Substitutions in a nanobody designed against a DUF736 domain-containing protein

A tyrosine on a strand of the target, a DUF736 domain-containing protein from Hyphomicrobiales, marked the binding site, meeting both a tryptophan and a phenylalanine of the starting nanobody. All structures were predicted, and each effect came from comparing computed interfaces rather than from measurement.

Target sequence: MTELSNFIRFNEDGTLSGNIASIAYDIDVAGEPYTSTNKDAPVYRIFAKSPRGRRVELGGIWKKKNQNGGDYLSLSVSTGHGRLNANLGRYPGQDDEDLMAVIPWD

Starting nanobody: QVQLVESGGGMVQPGGSLRLSCAASGFKFSYRWMSWVRRAPGKGPEWVSTIFLSNSDPSYADSVKGRFTISRDNAKNTLYLQMNSLKPEDTALYYCATSRYISSSHFNHWGQGTQVTVSS

Folding the sequences together gives this model.
């Protein structure tokens, strides 16, 4: 069975779980909705555990508009090896519609 | 157990207004994307509007933009749709729906619907 990487799963309880991975890092992440009056704030905050198990906020997920006016989600997090900016899209080869791929901008 | 119960539908003349409500229970309402979807006679589902958090603007289908306003009251676990300037083509069964992420076509749970009829 293949382990998933570079994904965000939208859980039933409204939290997120996922992973970001590259040659330099492999980080399991968690997330939760973020209620704010600031329109520039993310809709989700994203966290990971430090090597000693501390909860560290890495960044967030924002709601954005594409060129056609449709909504999508964008992720921006600090990995400790640079900032990852990505869009969330349908995870290829999976039937779970609540599972999204982390698709880097570059 | 997730429950979504719509109310507030009825008959109204063209140009009139209605306010729909959806009472939600069985899940953390404040964490969920909430949507209105409608089904006209003989047609498939048509997404109408979606709302999430206060720091993101609601989204609307082009056919209702400027006439309908979605809102939510998280303290009362209630979703609303204010419908103004109603047209005969707005006649449909209106459903409250919820999803785990933003979507106009995939919804995890649906209500039973409330009928809106716009006719002279």
């Amino acid at each position: 069975m293949t382990e998933l990487s570079n994904f965000i799963r939208f859980n039933e309880d409204g939290t997120l779980s996922g992973n970001i991975a590259s040659i330099a890092y492999d980080i399991d992440v968690a997330g939760e909705p973020y209620t704010s009056t600031n329109k520039d704030a993310p809709v989700y905050r994203i966290f990971a555990k430090s090597p000693r198990g501390r909860r560290v906020e890495l960044g967030g997920i924002w709601k954005k508009k594409n060129q056609n006016g449709g909504d999508y989600l964008s992720l921006s997090v600090s990995t400790g090896h640079g900032r990852l900016n990505a869009n969330l899209g349908r995870y290829p080869g999976q039937d779970d519609e609540d599972l999204m791929a982390v698709i880097p901008w570059d | 157990q997730v429950q979504l119960v719509e109310s507030g539908g009825g008959m109204v003349q063209p140009g009139g207004s209605l306010r729909l409500s959806c009472a939600a229970s069985g899940f953390k309402f404040s964490y969920r994307w909430m949507s209105w979807v409608r089904r006209a006679p003989g047609k498939g589902p048509e997404w109408v509007s979606t709302i999430f958090l206060s720091n993101s603007d609601p989204s609307y289908a082009d056919s209702v933009k400027g006439r309908f306003t979605i809102s939510r009251d998280n303290a009362k676990n209630t979703l609303y749709l204010q419908m103004n300037s109603l047209k005969p083509e707005d006649t449909a069964l209106y459903y409250c729906a919820t999803s785990r992420y933003i979507s106009s076509s995939h919804f995890n749970h649906w209500g039973q619907g409330t009928q809106v009829t716009v006719s002279s």

Residues are numbered sequentially along each chain, not by an antibody scheme, making that tyrosine Y44. Each variant was built on and compared with the best design so far, called the reference. All substitutions were in the binder.

F52K replaced a CDR2 phenylalanine that rested against target P33, V43 and Y44. Our model estimated that it greatly diminished binding, and it was dropped. The variant could not be placed on the target with confidence, plausibly because a charged amine suited this largely nonpolar patch poorly.

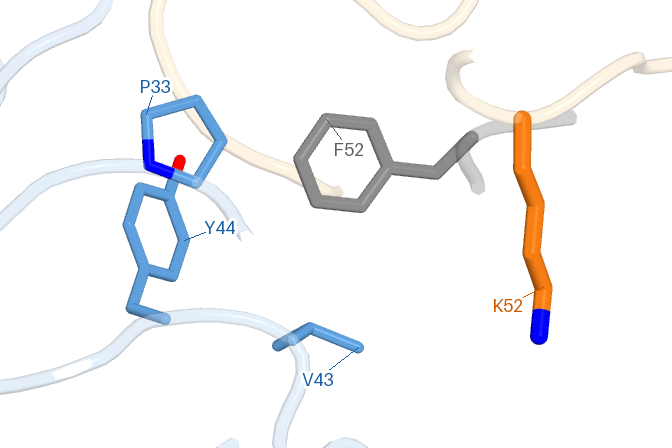
F52K beside target P33, V43 and Y44, with the old side chain gray, the new one orange and target residues blue. Here and below, any dashes link polar atoms that lie close in one sampled model; only those that persist from model to model count as bonds in the text.

W33Y changed the CDR1 tryptophan that hydrogen-bonded to target Y44 and lay against K63 and L73. There was reason to expect weaker binding, so tryptophan stayed. Tyrosine preserved the hydrogen bond but not the packing, suggesting that the larger indole ring was needed to do both.

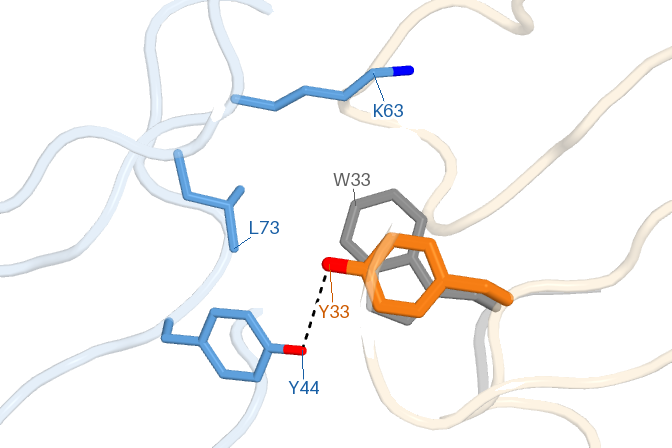
W33Y with target Y44, K63 and L73.

Y31F/D57P/I102L altered every CDR. Binder Y31 had touched target G14 and P33, D57 had bonded through its backbone to target K63, and I102 had contacted target K63, D71 and L73. The predicted takeaway was that binding deteriorated, and the variant was discarded. The backbone bond survived, but F31 lost target G14, and L102 exchanged target K63 for Y72. No single substitution could be blamed.

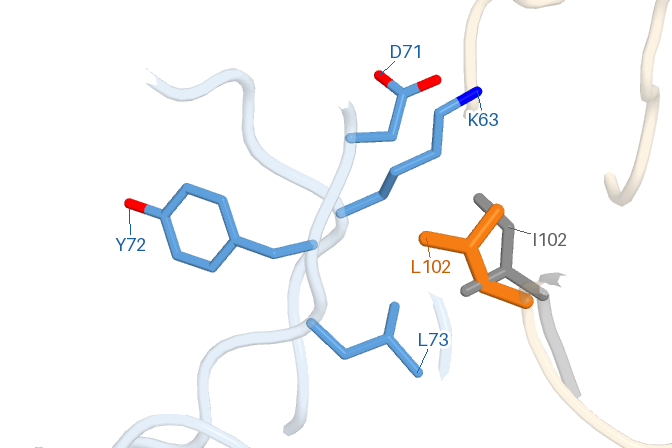
I102L with target K63, D71, Y72 and L73.

Y31P removed the CDR1 aromatic ring lying against target G14 and P33. The variant showed essentially unchanged predicted binding and was not adopted. Proline touched only G14, while binder W33 gained target V43 and some CDR2 contacts disappeared. An aromatic ring here seemed dispensable in this background.

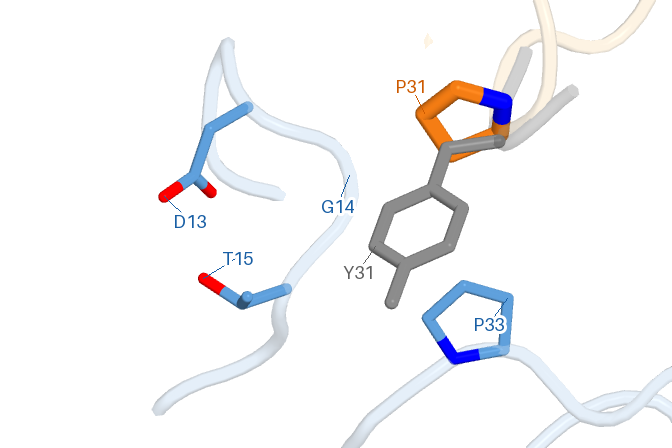
Y31P near target D13, G14, T15 and P33.

L53Q put an amide in place of a CDR2 leucine that contacted target Y34 and V43. The computed verdict was improved binding, and the variant became the reference. Glutamine lay against target T35, and binder S56 and D57 reached target T37 and K39, respectively, although binder N55 lost hydrogen bonds. A polar side chain may have better suited this hydroxyl-rich target loop.

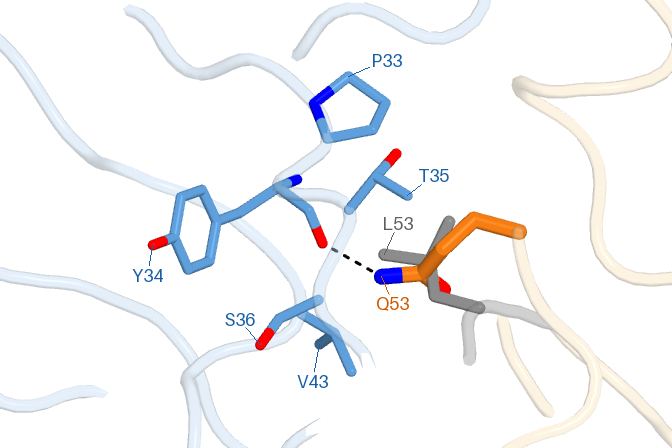
L53Q with target P33, Y34, T35, S36 and V43.

S56R enlarged a CDR2 serine that touched target T37 and hydrogen-bonded to the backbone of target S36. The predicted change in binding was negligible, so serine remained. Arginine contacted both residues and bonded to the target backbone at N38 and P42. The cost of ordering a long, flexible side chain may have cancelled those gains.

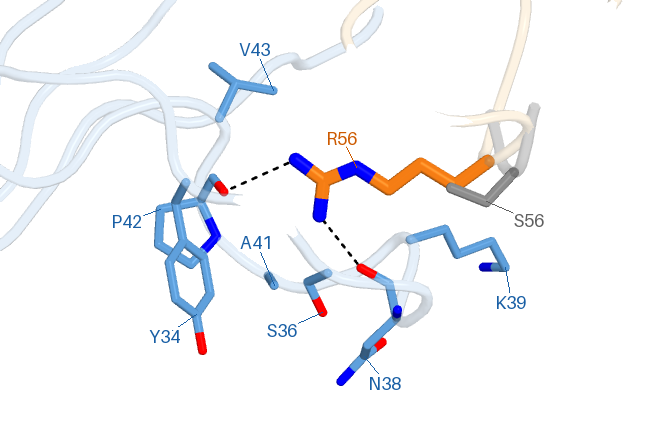
S56R near target S36, N38, K39, A41 and P42.

I102P introduced proline into CDR3, where isoleucine had met target K63, D71 and L73. Our model estimated that it boosted binding, and it was carried forward alongside L53Q. Proline retained the D71 and L73 contacts, binder D57 settled against target K63, and framework W47 reached target G69 and G70. The compact ring may have stiffened the loop and allowed a closer fit elsewhere.

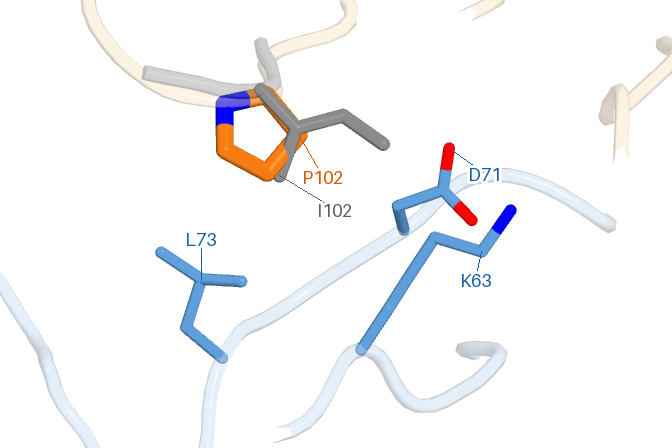
I102P with target K63, D71 and L73.

Y101G removed the side chain of a CDR3 residue that contacted target F10, E97 and M100 and hydrogen-bonded to the E97 backbone. There was reason to expect neither stronger nor weaker binding, and the reference stood. Glycine only grazed F10, but binder P102 now leaned on that ring, and binder Q53 bonded to the backbone of target V43. These adjustments perhaps compensated for the tyrosine.

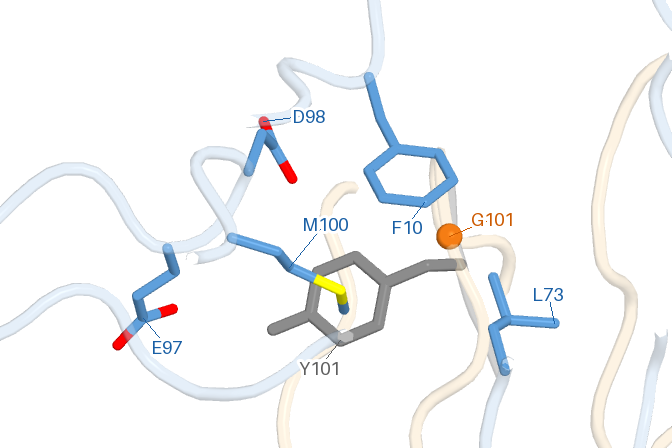
Y101G with target F10, L73, E97, D98 and M100.

D57Q neutralized a CDR2 aspartate that touched target K39 and held target K63 through packing, a salt bridge and a backbone hydrogen bond. The takeaway from the prediction was poorer binding, and the variant was set aside. Glutamine kept only the backbone bond, and binder W47 left target G69 and G70. Negative charge near the lysines probably helped in this pose.

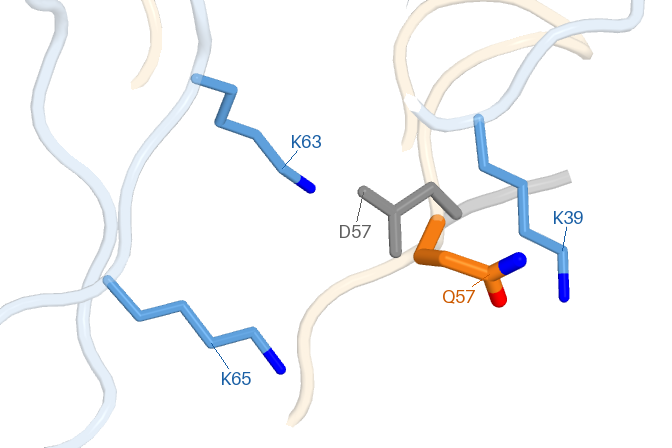
D57Q near target K39, K63 and K65.

K28T/S56A/D57N changed a CDR1 lysine with no persistent target contact, the serine beside target T37, and the aspartate paired with target K63. The variant showed reduced binding in the model and was not kept. Alanine still touched T37, and asparagine preserved the aspartate's contacts except for the salt bridge. That loss was a plausible cause, though it was not isolated.

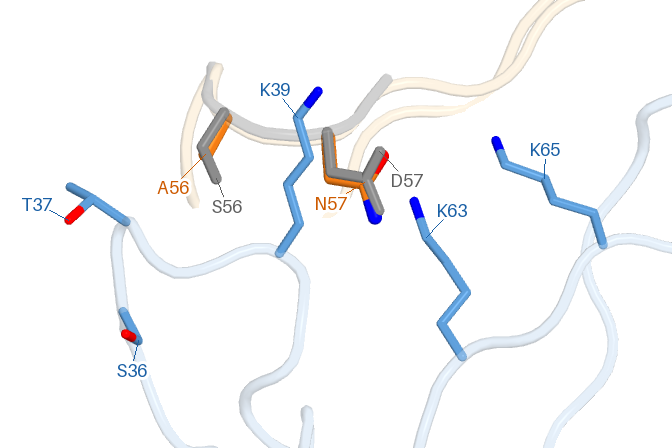
D57N and S56A with target S36, T37, K39, K63 and K65.

Y31F/P102R/H106F replaced the tyrosine on target G14 and P33, the proline on target D71 and L73, and a CDR3 histidine on target E97. The predicted verdict was much worse binding, leaving the reference in place. No reliable bound arrangement emerged. Arginine may have been too bulky for the proline's niche, but the other substitutions could also have contributed.

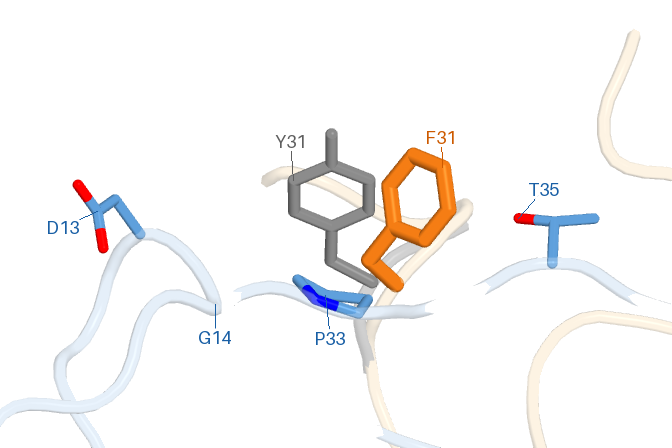
Y31F, laid onto the reference pose, near target D13, G14, P33 and T35.

D57Q/Y101G/N108D changed the aspartate paired with target K63, the tyrosine against target F10, E97 and M100, and a CDR3 asparagine that hydrogen-bonded to target D98. The computed change in binding was an increase, and all three substitutions entered the reference. Q57 kept only its backbone bond, G101 scarcely reached target F10, and D108 had no lasting partner. The pose shifted, however, bringing binder Y31, F52 and Q53 against target T15, P33 and Y34, respectively. Because D57Q alone had been unfavorable, Y101G alone neutral and N108D untested, the gain could not be assigned to one substitution and may have arisen from their jointly reseating the binder.

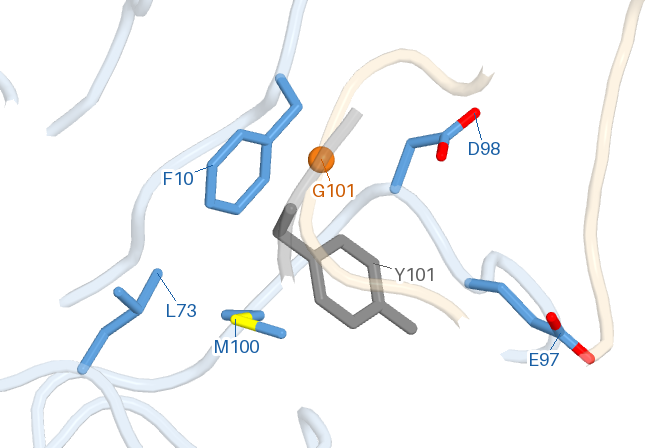
Y101G within the combined variant, with target F10, L73, E97, D98 and M100.

W33Y/F52W/Q53V altered both aromatic residues at target Y44, along with the glutamine that now touched target Y34 and V43 and hydrogen-bonded to T35. Our model estimated that this sharply diminished binding, and it was rejected. Y33 kept only the bond to Y44, W52 moved to target K63, D71 and L73, and V53 met target P33. Binder N55 also lost its bonds to the target backbone. CDR2 appeared to have been displaced, with the individual contributions unresolved.

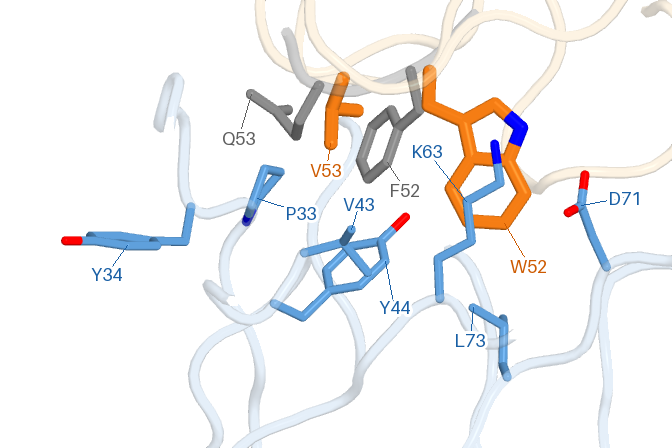
F52W and Q53V with target P33, Y34, V43, Y44, K63, D71 and L73.

Q53F exchanged only that glutamine, with its contacts to target Y34, T35 and V43, for phenylalanine. There was reason to expect far weaker binding, so glutamine was retained. The ring touched T35 but could not hydrogen-bond to it, and binder N55 lost its bonds to the backbone of target N38 and A41. Together with L53Q, this suggested a preference for a flexible polar side chain over a hydrophobic one.

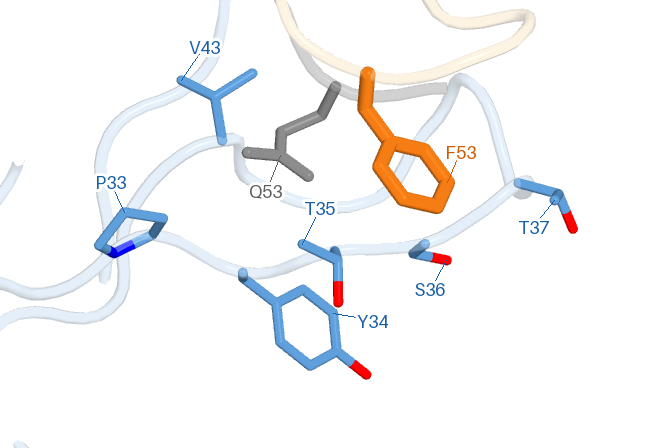
Q53F with target P33, Y34, T35, S36, T37 and V43.

R100L replaced the CDR3 arginine that lay along target F10, N11, E12 and D98 and formed a salt bridge with D98. The modelled takeaway was a severe deterioration in binding, and arginine stayed. Leucine touched the same residues without the salt bridge, implying that packing alone was insufficient in this acidic region.

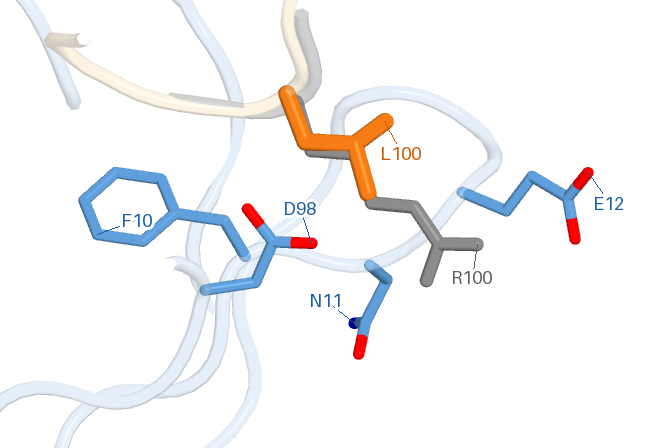
R100L with target F10, N11, E12 and D98.

R100K placed a different positive side chain at the same position, where arginine paired with target D98. The variant showed reduced predicted binding, a smaller loss than with leucine, and was not adopted. Lysine kept the packing and formed salt bridges with target E12 and D98, but binder D108 came close to the like-charged E12. That repulsion, or the loss of arginine's broad guanidinium group, may explain why charge alone fell short.

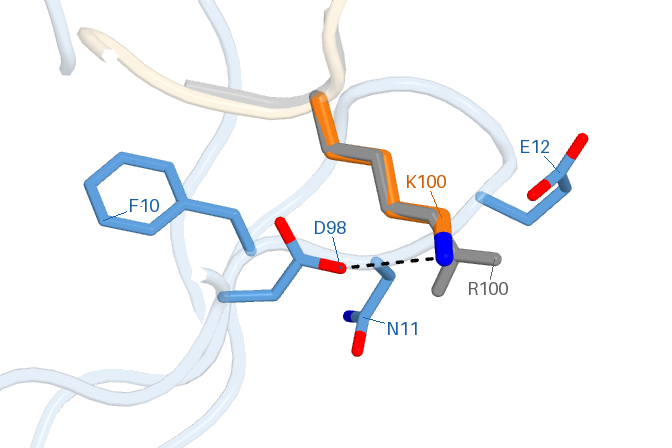
R100K with target F10, N11, E12 and D98.

Y31L put leucine in place of the CDR1 tyrosine spanning target G14, T15 and P33. The computed verdict was worsened binding, and tyrosine remained. Leucine touched only P33, and the hydrogen bonds from CDR2 rearranged. Contact with target G14 may have mattered, since the tolerated proline had kept it whereas leucine and phenylalanine had not.

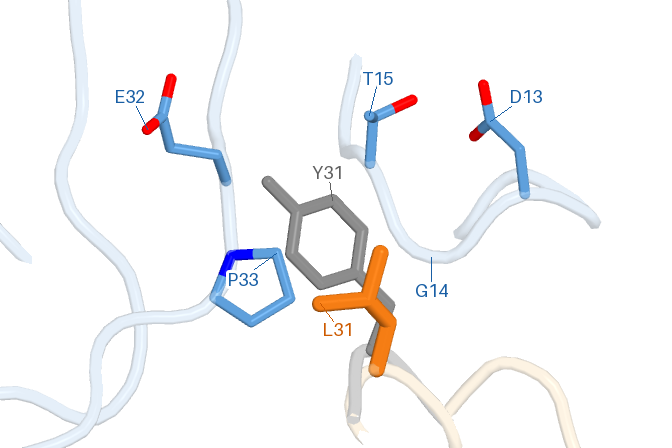
Y31L near target D13, G14, T15, E32 and P33.

The best design overall carried L53Q/D57Q/Y101G/I102P/N108D. It was predicted to bind far better than the starting nanobody, with a confidently modelled interface.

Final sequence: QVQLVESGGGMVQPGGSLRLSCAASGFKFSYRWMSWVRRAPGKGPEWVSTIFQSNSQPSYADSVKGRFTISRDNAKNTLYLQMNSLKPEDTALYYCATSRGPSSSHFDHWGQGTQVTVSS

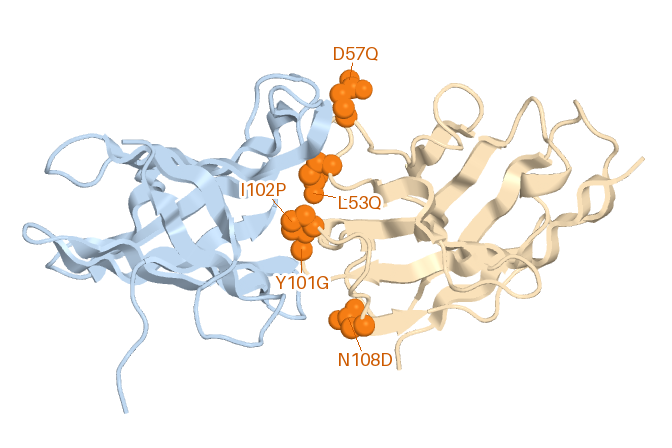
The final complex, with the target pale blue, the binder pale orange and side chains differing from the start shown as orange spheres.

The predictions favored a binder with an aromatic pair at target Y44: W33 to hydrogen-bond to it while covering target K63 and L73, and F52 to fill the patch it forms with target P33 and V43. They also favored arginine at binder position 100, beside the target's acidic E12 and D98, glutamine at 53, by target T35, and proline at 102, against target L73. Tyrosine at binder position 31 was preferred to leucine, while position 101 needed no side chain. Aspartate at 57 was preferred near target K63 until a combination of substitutions shifted the pose, so its value appeared to depend on context. The changes the predictions most clearly argued against were lysine at 52, the smaller tyrosine ring at 33, a bulky hydrophobic residue at 53 and loss of the positive charge at 100.